The target is the arabinose operon regulatory protein of Klebsiella pneumoniae: MPTTHGLTPSATILTPHIAQEVKIETLAAMVFISPSRLAHLFKNELGQTVYAWRETQRINRARWLIQSTSLPLNKIALSVGYSDPVYFTRLFRKHNGIPPGEYRKRYAEMKG

The starting binder is a nanobody: QVQLVETGGGLVQAGGSLRLSCATSGFTFSNSFMGWYRQAPGKERELVASIIAGRIIIYADSVKGRFTISRDNAKNTISLEMNSLKPDDTAVYYCNILRVIGGTYQNWGQGTQVTVSS

Modelled complex:
Amino acid sequence: MPTTHGLTPSATILTPHIAQEVKIETLAAMVFISPSRLAHLFKNELGQTVYAWRETQRINRARWLIQSTSLPLNKIALSVGYSDPVYFTRLFRKHNGIPPGEYRKRYAEMKG
Amino acid sequence: QVQLVETGGGLVQAGGSLRLSCATSGFTFSNSFMGWYRQAPGKERELVASIIAGRIIIYADSVKGRFTISRDNAKNTISLEMNSLKPDDTAVYYCNILRVIGGTYQNWGQGTQVTVSS
């Protein structure tokens, strides 16, 4: 059964590319420039690959959701593009120094 | 749901100016790819101007120096200021937003006609 539109993707029409890395070729095609130009823009302007930039933005979004909601961690991972919770945990720890569950616990303790 | 509404098209004489606007709803710009594209009759749609990853601005060679893309986060709009218009700029102009963080989602506006008479 298709799910909702808008902020929650529909399962039939708006299913996101969860856990599957949408390739630079696809992103570049969607904005009508060559893959080499897109890669060049990211390297020169942001000092990052498209993939590294997107990973950082996804983890930043996950951190915000942990702070701002009580959503289960697996739903947060899915919402930012990761269907593998072990992989999400590894990436979150890479960026934040601790796993997402520990991050949520520490943030909750700070808020009191 | 993101909805895109283009305004500002019309008929102008060569050398004239127009300002296109694209109003968005339910969305912030911080990490999106946003842009203006155009399609003339019998031609493929092409890039005019884009804001990549919310901050990198690019232009098609044919419009550099004449067109300026901008955004207004408070009004949730992106705009295209078009100066020194030429008949070759005649096309339907489309606003596009591509979100790439929580999935990959692309939204197009319905388009606004720009006609430049000689």
């Amino acid at each position: 059964m298709p799910t909702t539109h808008g902020l929650t993707p529909s399962a039939t029409i708006l299913t996101p590319h969860i856990a599957q890395e949408v390739k630079i070729e696809t992103l570049a095609a969607m904005v009508f420039i060559s893959p080499s130009r897109l890669a060049h823009l990211f390297k020169n302007e942001l000092g990052q690959t498209v993939y590294a930039w997107r990973e950082t933005q996804r983890i930043n979004r996950a951190r915000w959701l942990i702070q701002s909601t009580s959503l289960p961690l697996n739903k947060i991972a899915l919402s930012v593009g990761y269907s593998d919770p072990v992989y999400f945990t590894r990436l979150f720890r890479k960026h934040n120094g601790i796993p997402p569950g520990e991050y949520r616990k520490r943030y909750a303790e700070m808020k009191g | 749901q993101v909805q895109l509404v283009e305004t500002g098209g019309g008929l102008v004489q060569a050398g004239g100016s127009l300002r296109l606007s694209c109003a968005t709803s339910g969305f912030t710009f911080s990490n999106s790819f946003m842009g203006w594209y155009r399609q003339a009759p019998g031609k493929e749609r092409e890039l005019v101007a884009s804001i990549i990853a919310g901050r990198i601005i690019i232009y098609a060679d044919s419009v550099k120096g004449r067109f300026t893309i901008s955004r207004d986060n408070a009004k949730n709009t992106i705009s295209l200021e078009m100066n020194s218009l030429k008949p070759d700029d005649t096309a339907v102009y489309y606003c596009n937003i591509l979100r790439v963080i929580g999935g990959t989602y692309q939204n197009w506006g319905q388009g606004t006609q720009v006609t430049v008479s000689s």

The site is a largely helical surface, with the target's Met30, Val31, Phe32, Phe42 and Trp53 forming a hydrophobic patch. All three binder loops (CDR1, CDR2 and CDR3) reach it, as do several framework residues. Numbering runs sequentially along each chain, without an antibody scheme. The structures and binding effects that follow, however plausible, are computed rather than measured.

The first variant is N31P+Y105R. In CDR1, Asn31 touches the target's Trp53 and Gln57, while Tyr105 in CDR3 has no stable partner. If these edits are applied, binding is predicted to go up. Neither new residue keeps a steady contact, but the binder's Phe29 now meets target Arg61 and Trp64, and its Ser32 meets target Trp53. Proline may shape CDR1 favorably, though neither edit can be credited alone. Both carry forward into the incumbent, the best design so far.

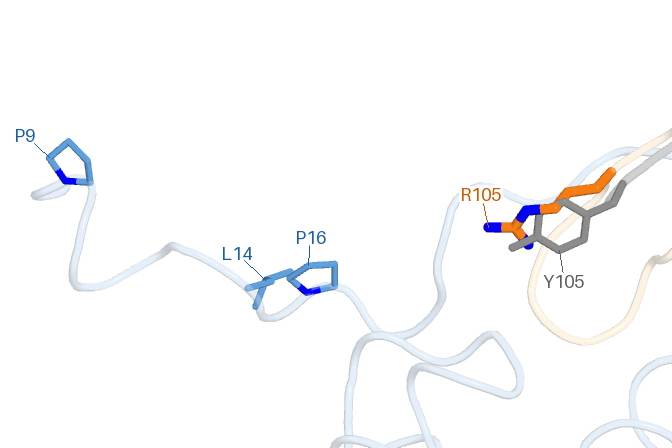
Y105R is shown with the old side chain gray, the new one orange, and target Pro9, Leu14 and Pro16 blue. In every panel, a dashed line is a polar contact in that particular model; a bond that most other predictions lack is treated as absent in the text.

L98V shortens a CDR3 residue that rests on target Met30. Once it is introduced, the modelled binder becomes neither tighter nor weaker. Valine still reaches Met30, which suggests that a smaller hydrophobic group suffices. The incumbent keeps leucine.

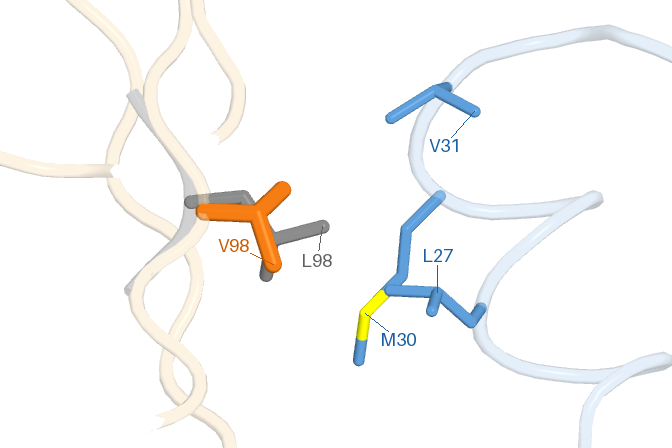
L98V is shown with target Leu27, Met30 and Val31.

F29M+I52F alters Phe29, which lies against target Arg61, Trp64 and Leu65, and CDR2's Ile52, which touches target Phe42. This binder is predicted to underperform the incumbent by a wide margin. Met29 loses its hold, Phe52 spreads over target Phe42, Leu46 and Trp53, and the binder shifts. Removing one ring or crowding in another could be responsible.

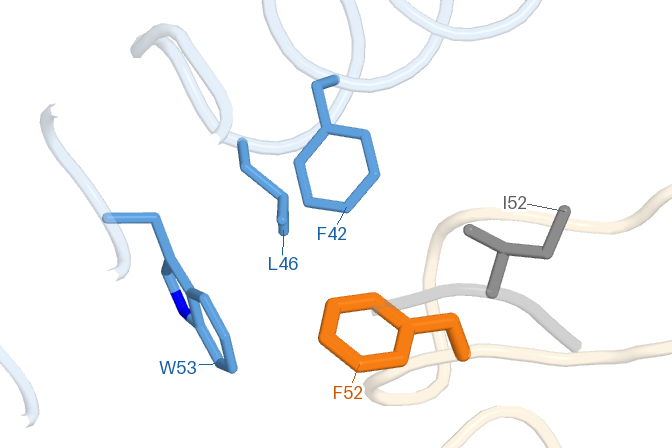
I52F is shown with target Phe42, Leu46 and Trp53, the old binder overlaid on the new pose.

T104N replaces a CDR3 threonine that touches target Val22 and Met30. On this target, the prediction is a large impairment. Asn104 meets target Thr26 instead, and the displaced binder loses Phe33's contacts with target Phe42 and Trp53. A polar amide probably suits these nonpolar neighbors less well than threonine's methyl-bearing branch.

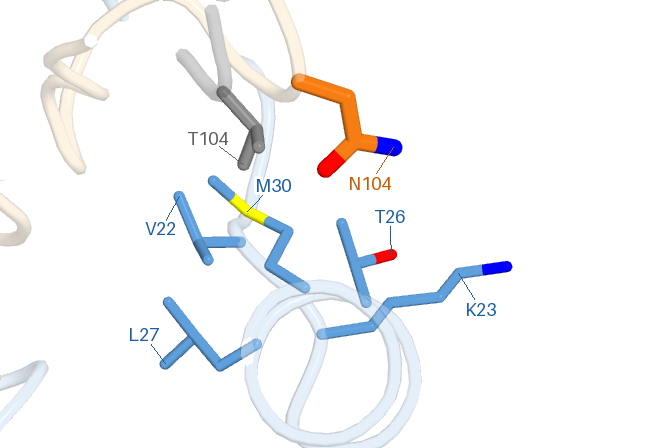
T104N is shown with target Val22, Thr26 and Met30.

A53S+T104L changes the same threonine along with CDR2's Ala53, which sits against target Phe42 and Trp53. In terms of predicted binding, the pair is a step backward. Ser53 hydrogen-bonds to Trp53, while Leu104 lies across a broader patch and forms a backbone hydrogen bond with target Gln20. The binder moves, and its Phe33 and Ile52 leave Phe42, a loss that may outweigh the added contacts.

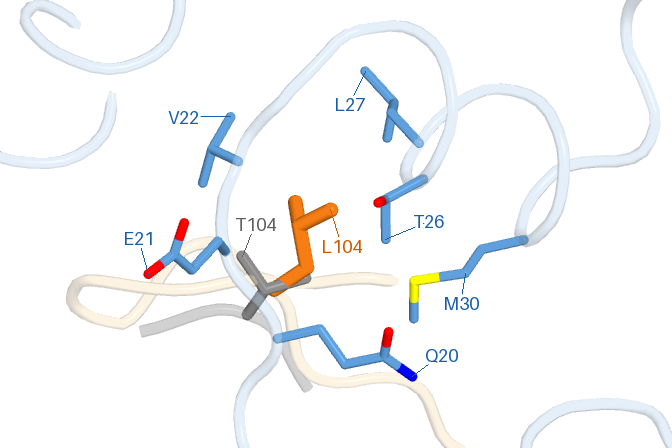
T104L is shown with target Gln20, Val22 and Met30, the old binder overlaid on the new pose.

I101G removes a CDR3 side chain lying along target Gln57, Arg58 and Arg61, at a position whose backbone hydrogen-bonds to Arg58. The predicted verdict is sharply reduced binding. Glycine only grazes the arginines, the bond disappears and the pose changes. Isoleucine probably anchors the loop against the nonpolar stems of these polar residues.

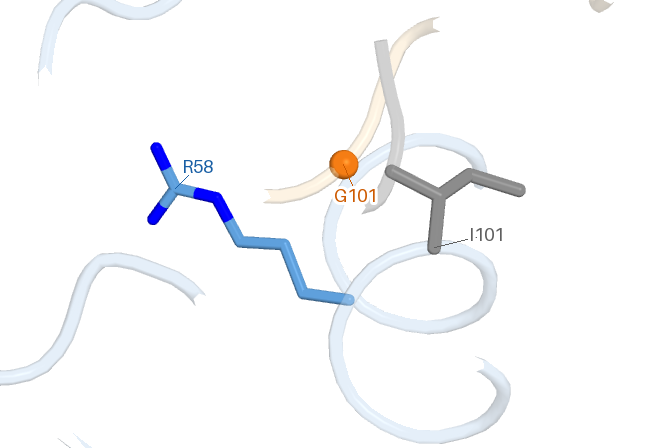
I101G is shown with target Arg58, the old binder overlaid on the new pose.

V100I enlarges a CDR3 residue touching target Trp53 and Arg54. If it is applied, binding is expected to rise. Ile100 keeps both partners and adds target Leu27, so its extra carbon plausibly fills spare room. Nearby, binder Phe33 trades target Trp53 for Leu38, and binder Arg55 gains a hydrogen bond to the backbone of target Glu45. This variant becomes the incumbent.

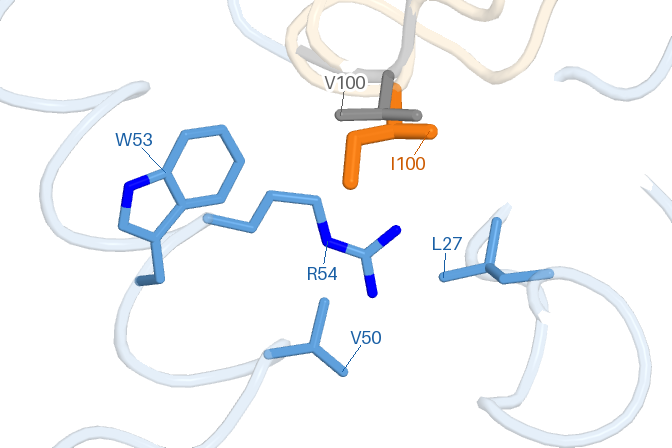
V100I is shown with target Leu27, Val50, Trp53 and Arg54.

I52K puts lysine where isoleucine touches target Phe42. Once it is introduced, the binder is predicted to become far weaker. No reliable bound arrangement emerges, so contacts cannot explain the result, though burying a charge beside an aromatic ring in a hydrophobic patch is likely costly.

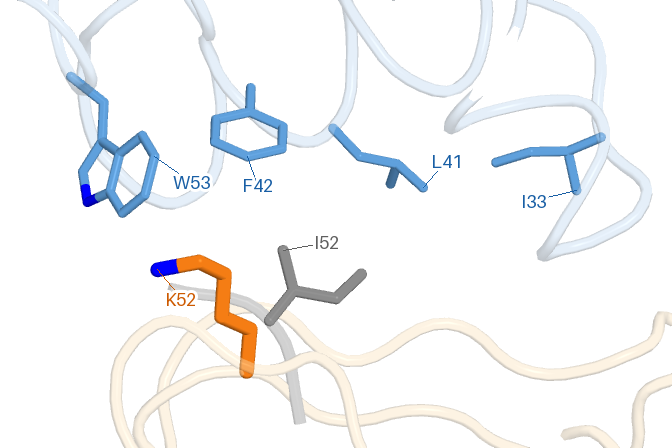
I52K is shown with target Ile33, Leu41, Phe42 and Trp53.

F29L+L98A trims Phe29, now on target Arg61 and Trp64, and Leu98, now on target Met30 and Val31. This binder is expected to fall far short of the incumbent. Leu29 retains only Arg61, Ala98 scarcely reaches Met30, and the binder slips. Lost hydrophobic surface at either position could account for this.

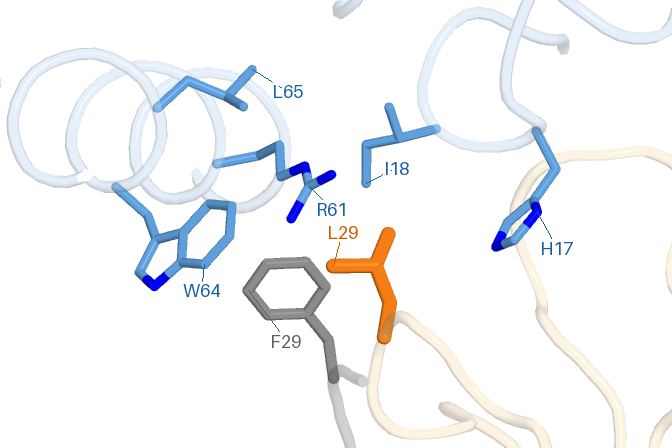
F29L is shown with target Arg61, Trp64 and Leu65.

A53L+R55F edits CDR2, where Ala53 touches target Phe42 and Trp53, and Arg55 touches target Leu46 and bonds to the Glu45 backbone. On this target, severe impairment is predicted. Both new residues keep the packing partners, but the hydrogen bond goes, as do the contacts of binder Phe29 and Ser32. Added bulk at 53 or the missing bond may be to blame.

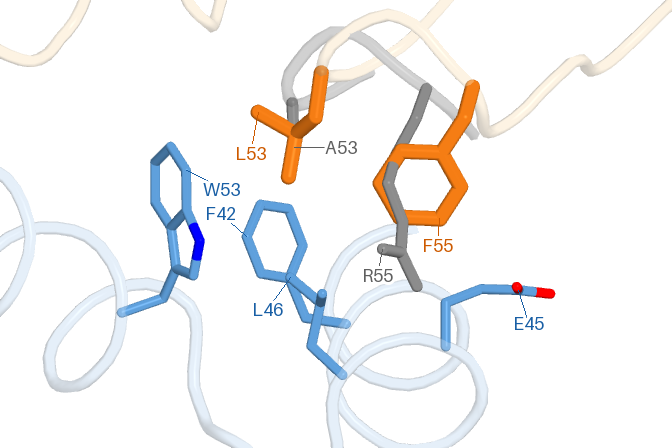
A53L+R55F is shown with target Phe42, Glu45, Leu46 and Trp53.

I101R+G102L changes Ile101, which lies along the target helix from Trp53 to Arg61, and Gly102, which brushes target Arg61 and Ser79 through Gly81. For modelled binding, this is a large step backward. Neither replacement finds a lasting partner, and the binder repositions. The enlarged loop probably no longer fits against the helix.

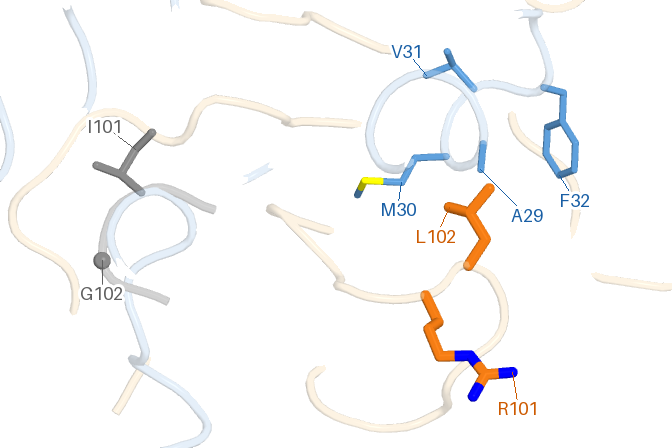
I101R+G102L is shown with target Ala29, Met30, Val31 and Phe32, the old binder overlaid on the new pose.

A53D places an acid where alanine meets target Phe42 and Trp53. The prediction is greatly reduced binding. Asp53 touches and hydrogen-bonds to Trp53 but leaves Phe42, and the shifted framework loses Arg45's contact with target Phe32. The new bond probably cannot repay the cost of stripping water from a carboxylate.

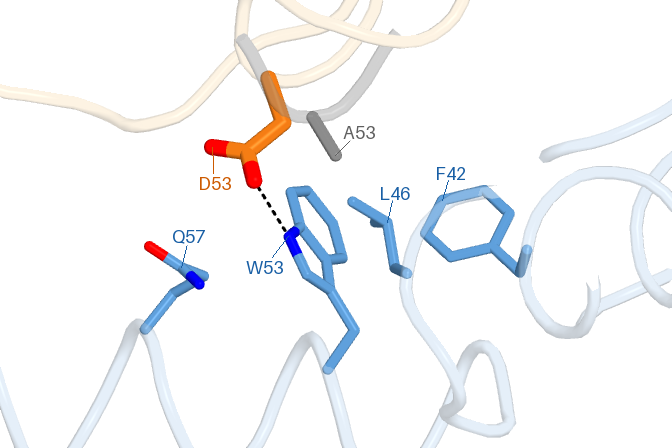
A53D is shown with target Phe42, Leu46, Trp53 and Gln57.

L98V returns, now alongside Ile100, with the original leucine touching target Met30 and Val31. If it is applied, predicted binding stays about flat. Valine keeps both partners, again suggesting that leucine's full length is unnecessary. The incumbent is unchanged.

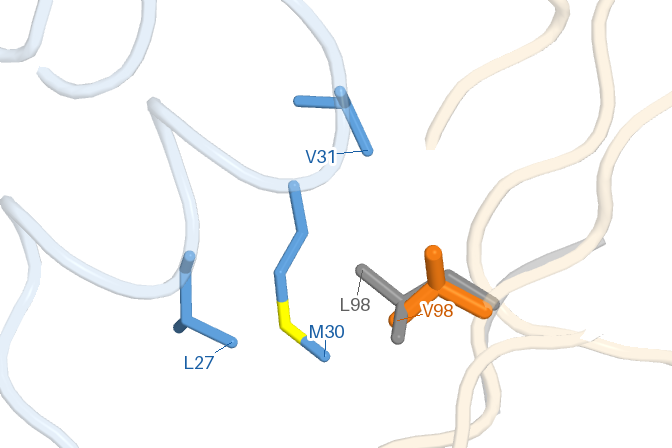
L98V is shown beside target Leu27, Met30 and Val31.

T104I replaces the threonine on target Val22 and Met30 with a wholly nonpolar residue. Once it is introduced, the binder is expected to be neither tighter nor weaker. Ile104 preserves both contacts, so the hydroxyl seems dispensable. What may matter is branching at the beta carbon, which threonine and isoleucine share and asparagine and leucine lack. Threonine stays.

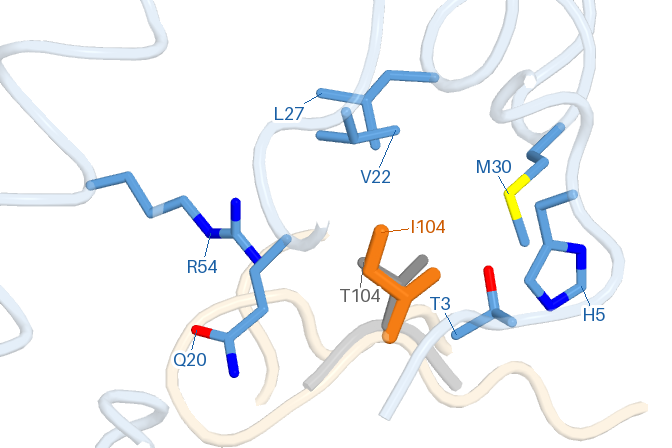
T104I is shown with target Val22, Leu27 and Met30.

S32I+R105Y enlarges Ser32, which touches target Trp53, and reverts Arg105, which in this incumbent hydrogen-bonds to target His17. The resulting binder is predicted to trail the incumbent badly. Ile32 reaches target Leu27, Phe42 and Trp53, Tyr105 rests on target Pro16, and the pose changes. Isoleucine may crowd binder Phe33 away from Phe42, although the lost bond could also contribute.

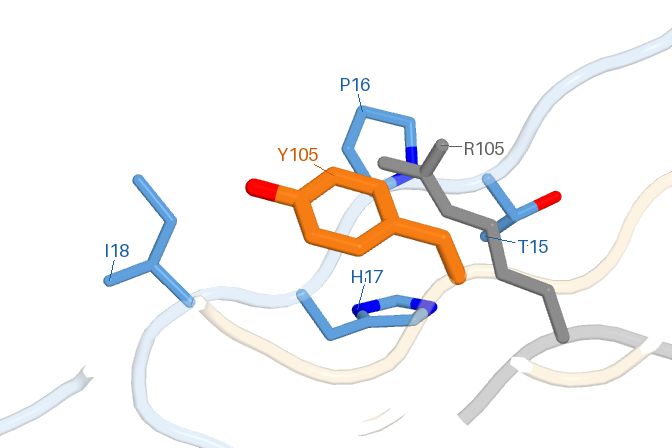
R105Y is shown with target Thr15, Pro16, His17 and Ile18.

F33M replaces the CDR1 ring seated among target Val31, Leu38 and Phe42. In terms of computed binding, it is a major loss. Met33 turns to target Leu27 and Met30, and framework Tyr37 moves its hydrogen bond from the backbone of target Val31 to that of Met30, as in several other shifted variants. The rigid ring appears to seat the binder in a way that flexible methionine cannot.

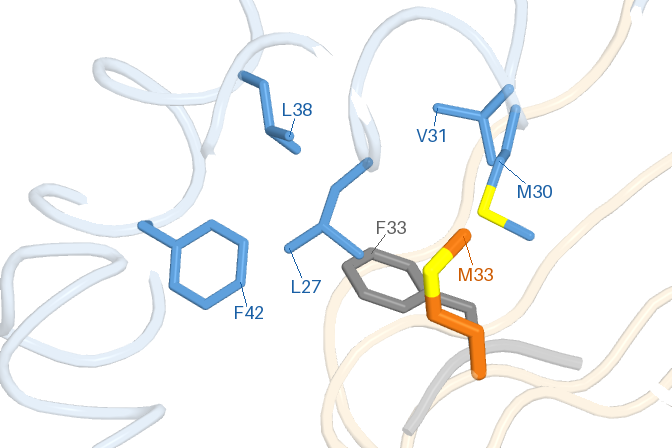
F33M is shown with target Leu27, Met30, Val31, Leu38 and Phe42.

L98I moves the branch point of the side chain on target Met30 and Val31. On this target, it is predicted to be a wash. Ile98 keeps Met30 but loses Val31, suggesting that the latter contact matters little here. The edit is not retained.

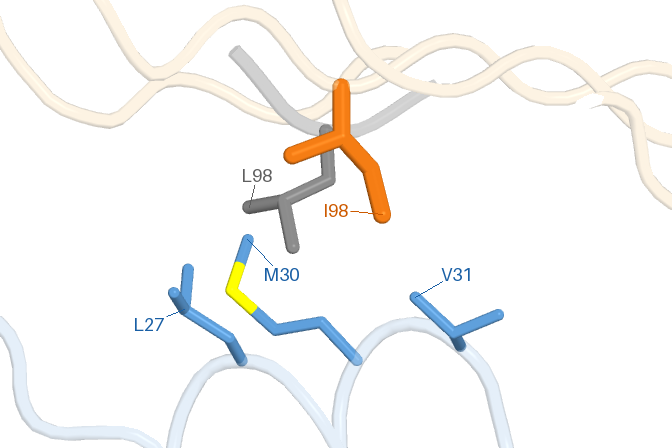
L98I is shown with target Leu27, Met30 and Val31.

The best design overall, predicted to bind better than the start and with a confidently modelled interface, carries N31P+V100I+Y105R: QVQLVETGGGLVQAGGSLRLSCATSGFTFSPSFMGWYRQAPGKERELVASIIAGRIIIYADSVKGRFTISRDNAKNTISLEMNSLKPDDTAVYYCNILRIIGGTRQNWGQGTQVTVSS

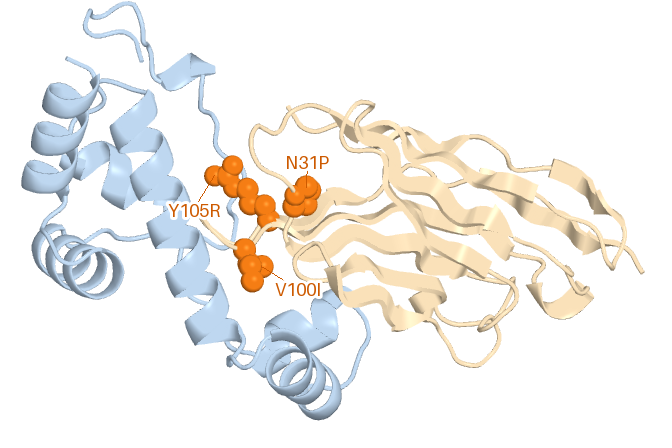
The whole complex is shown with the target pale blue, the binder pale orange, and the side chains changed by N31P+V100I+Y105R as orange spheres.

The predictions favor a closely fitted hydrophobic surface on the binder. Around the target's Phe42 and Trp53, they favor an aromatic ring at binder position 33, an aliphatic isoleucine at 52 and a small nonpolar residue at 53. In CDR3, they favor isoleucine at 100 and 101, accept leucine, valine or isoleucine at 98, and accept beta-branched threonine or isoleucine at 104. Framework Tyr37, Arg45 and Trp108, never edited, cover target Phe32. The binder's Phe29, Pro31, Ser32, Arg55, Gly102 and Arg105 seem worth keeping, though that evidence comes only from paired edits. The predictions disfavor lysine at 52, aspartate at 53, asparagine at 104, and loss of the ring at 33 or the side chain at 101. Less certainly, they disfavor extra bulk at 32, 52, 53 and 102. New contacts appear most useful when they leave the binder seated where it is.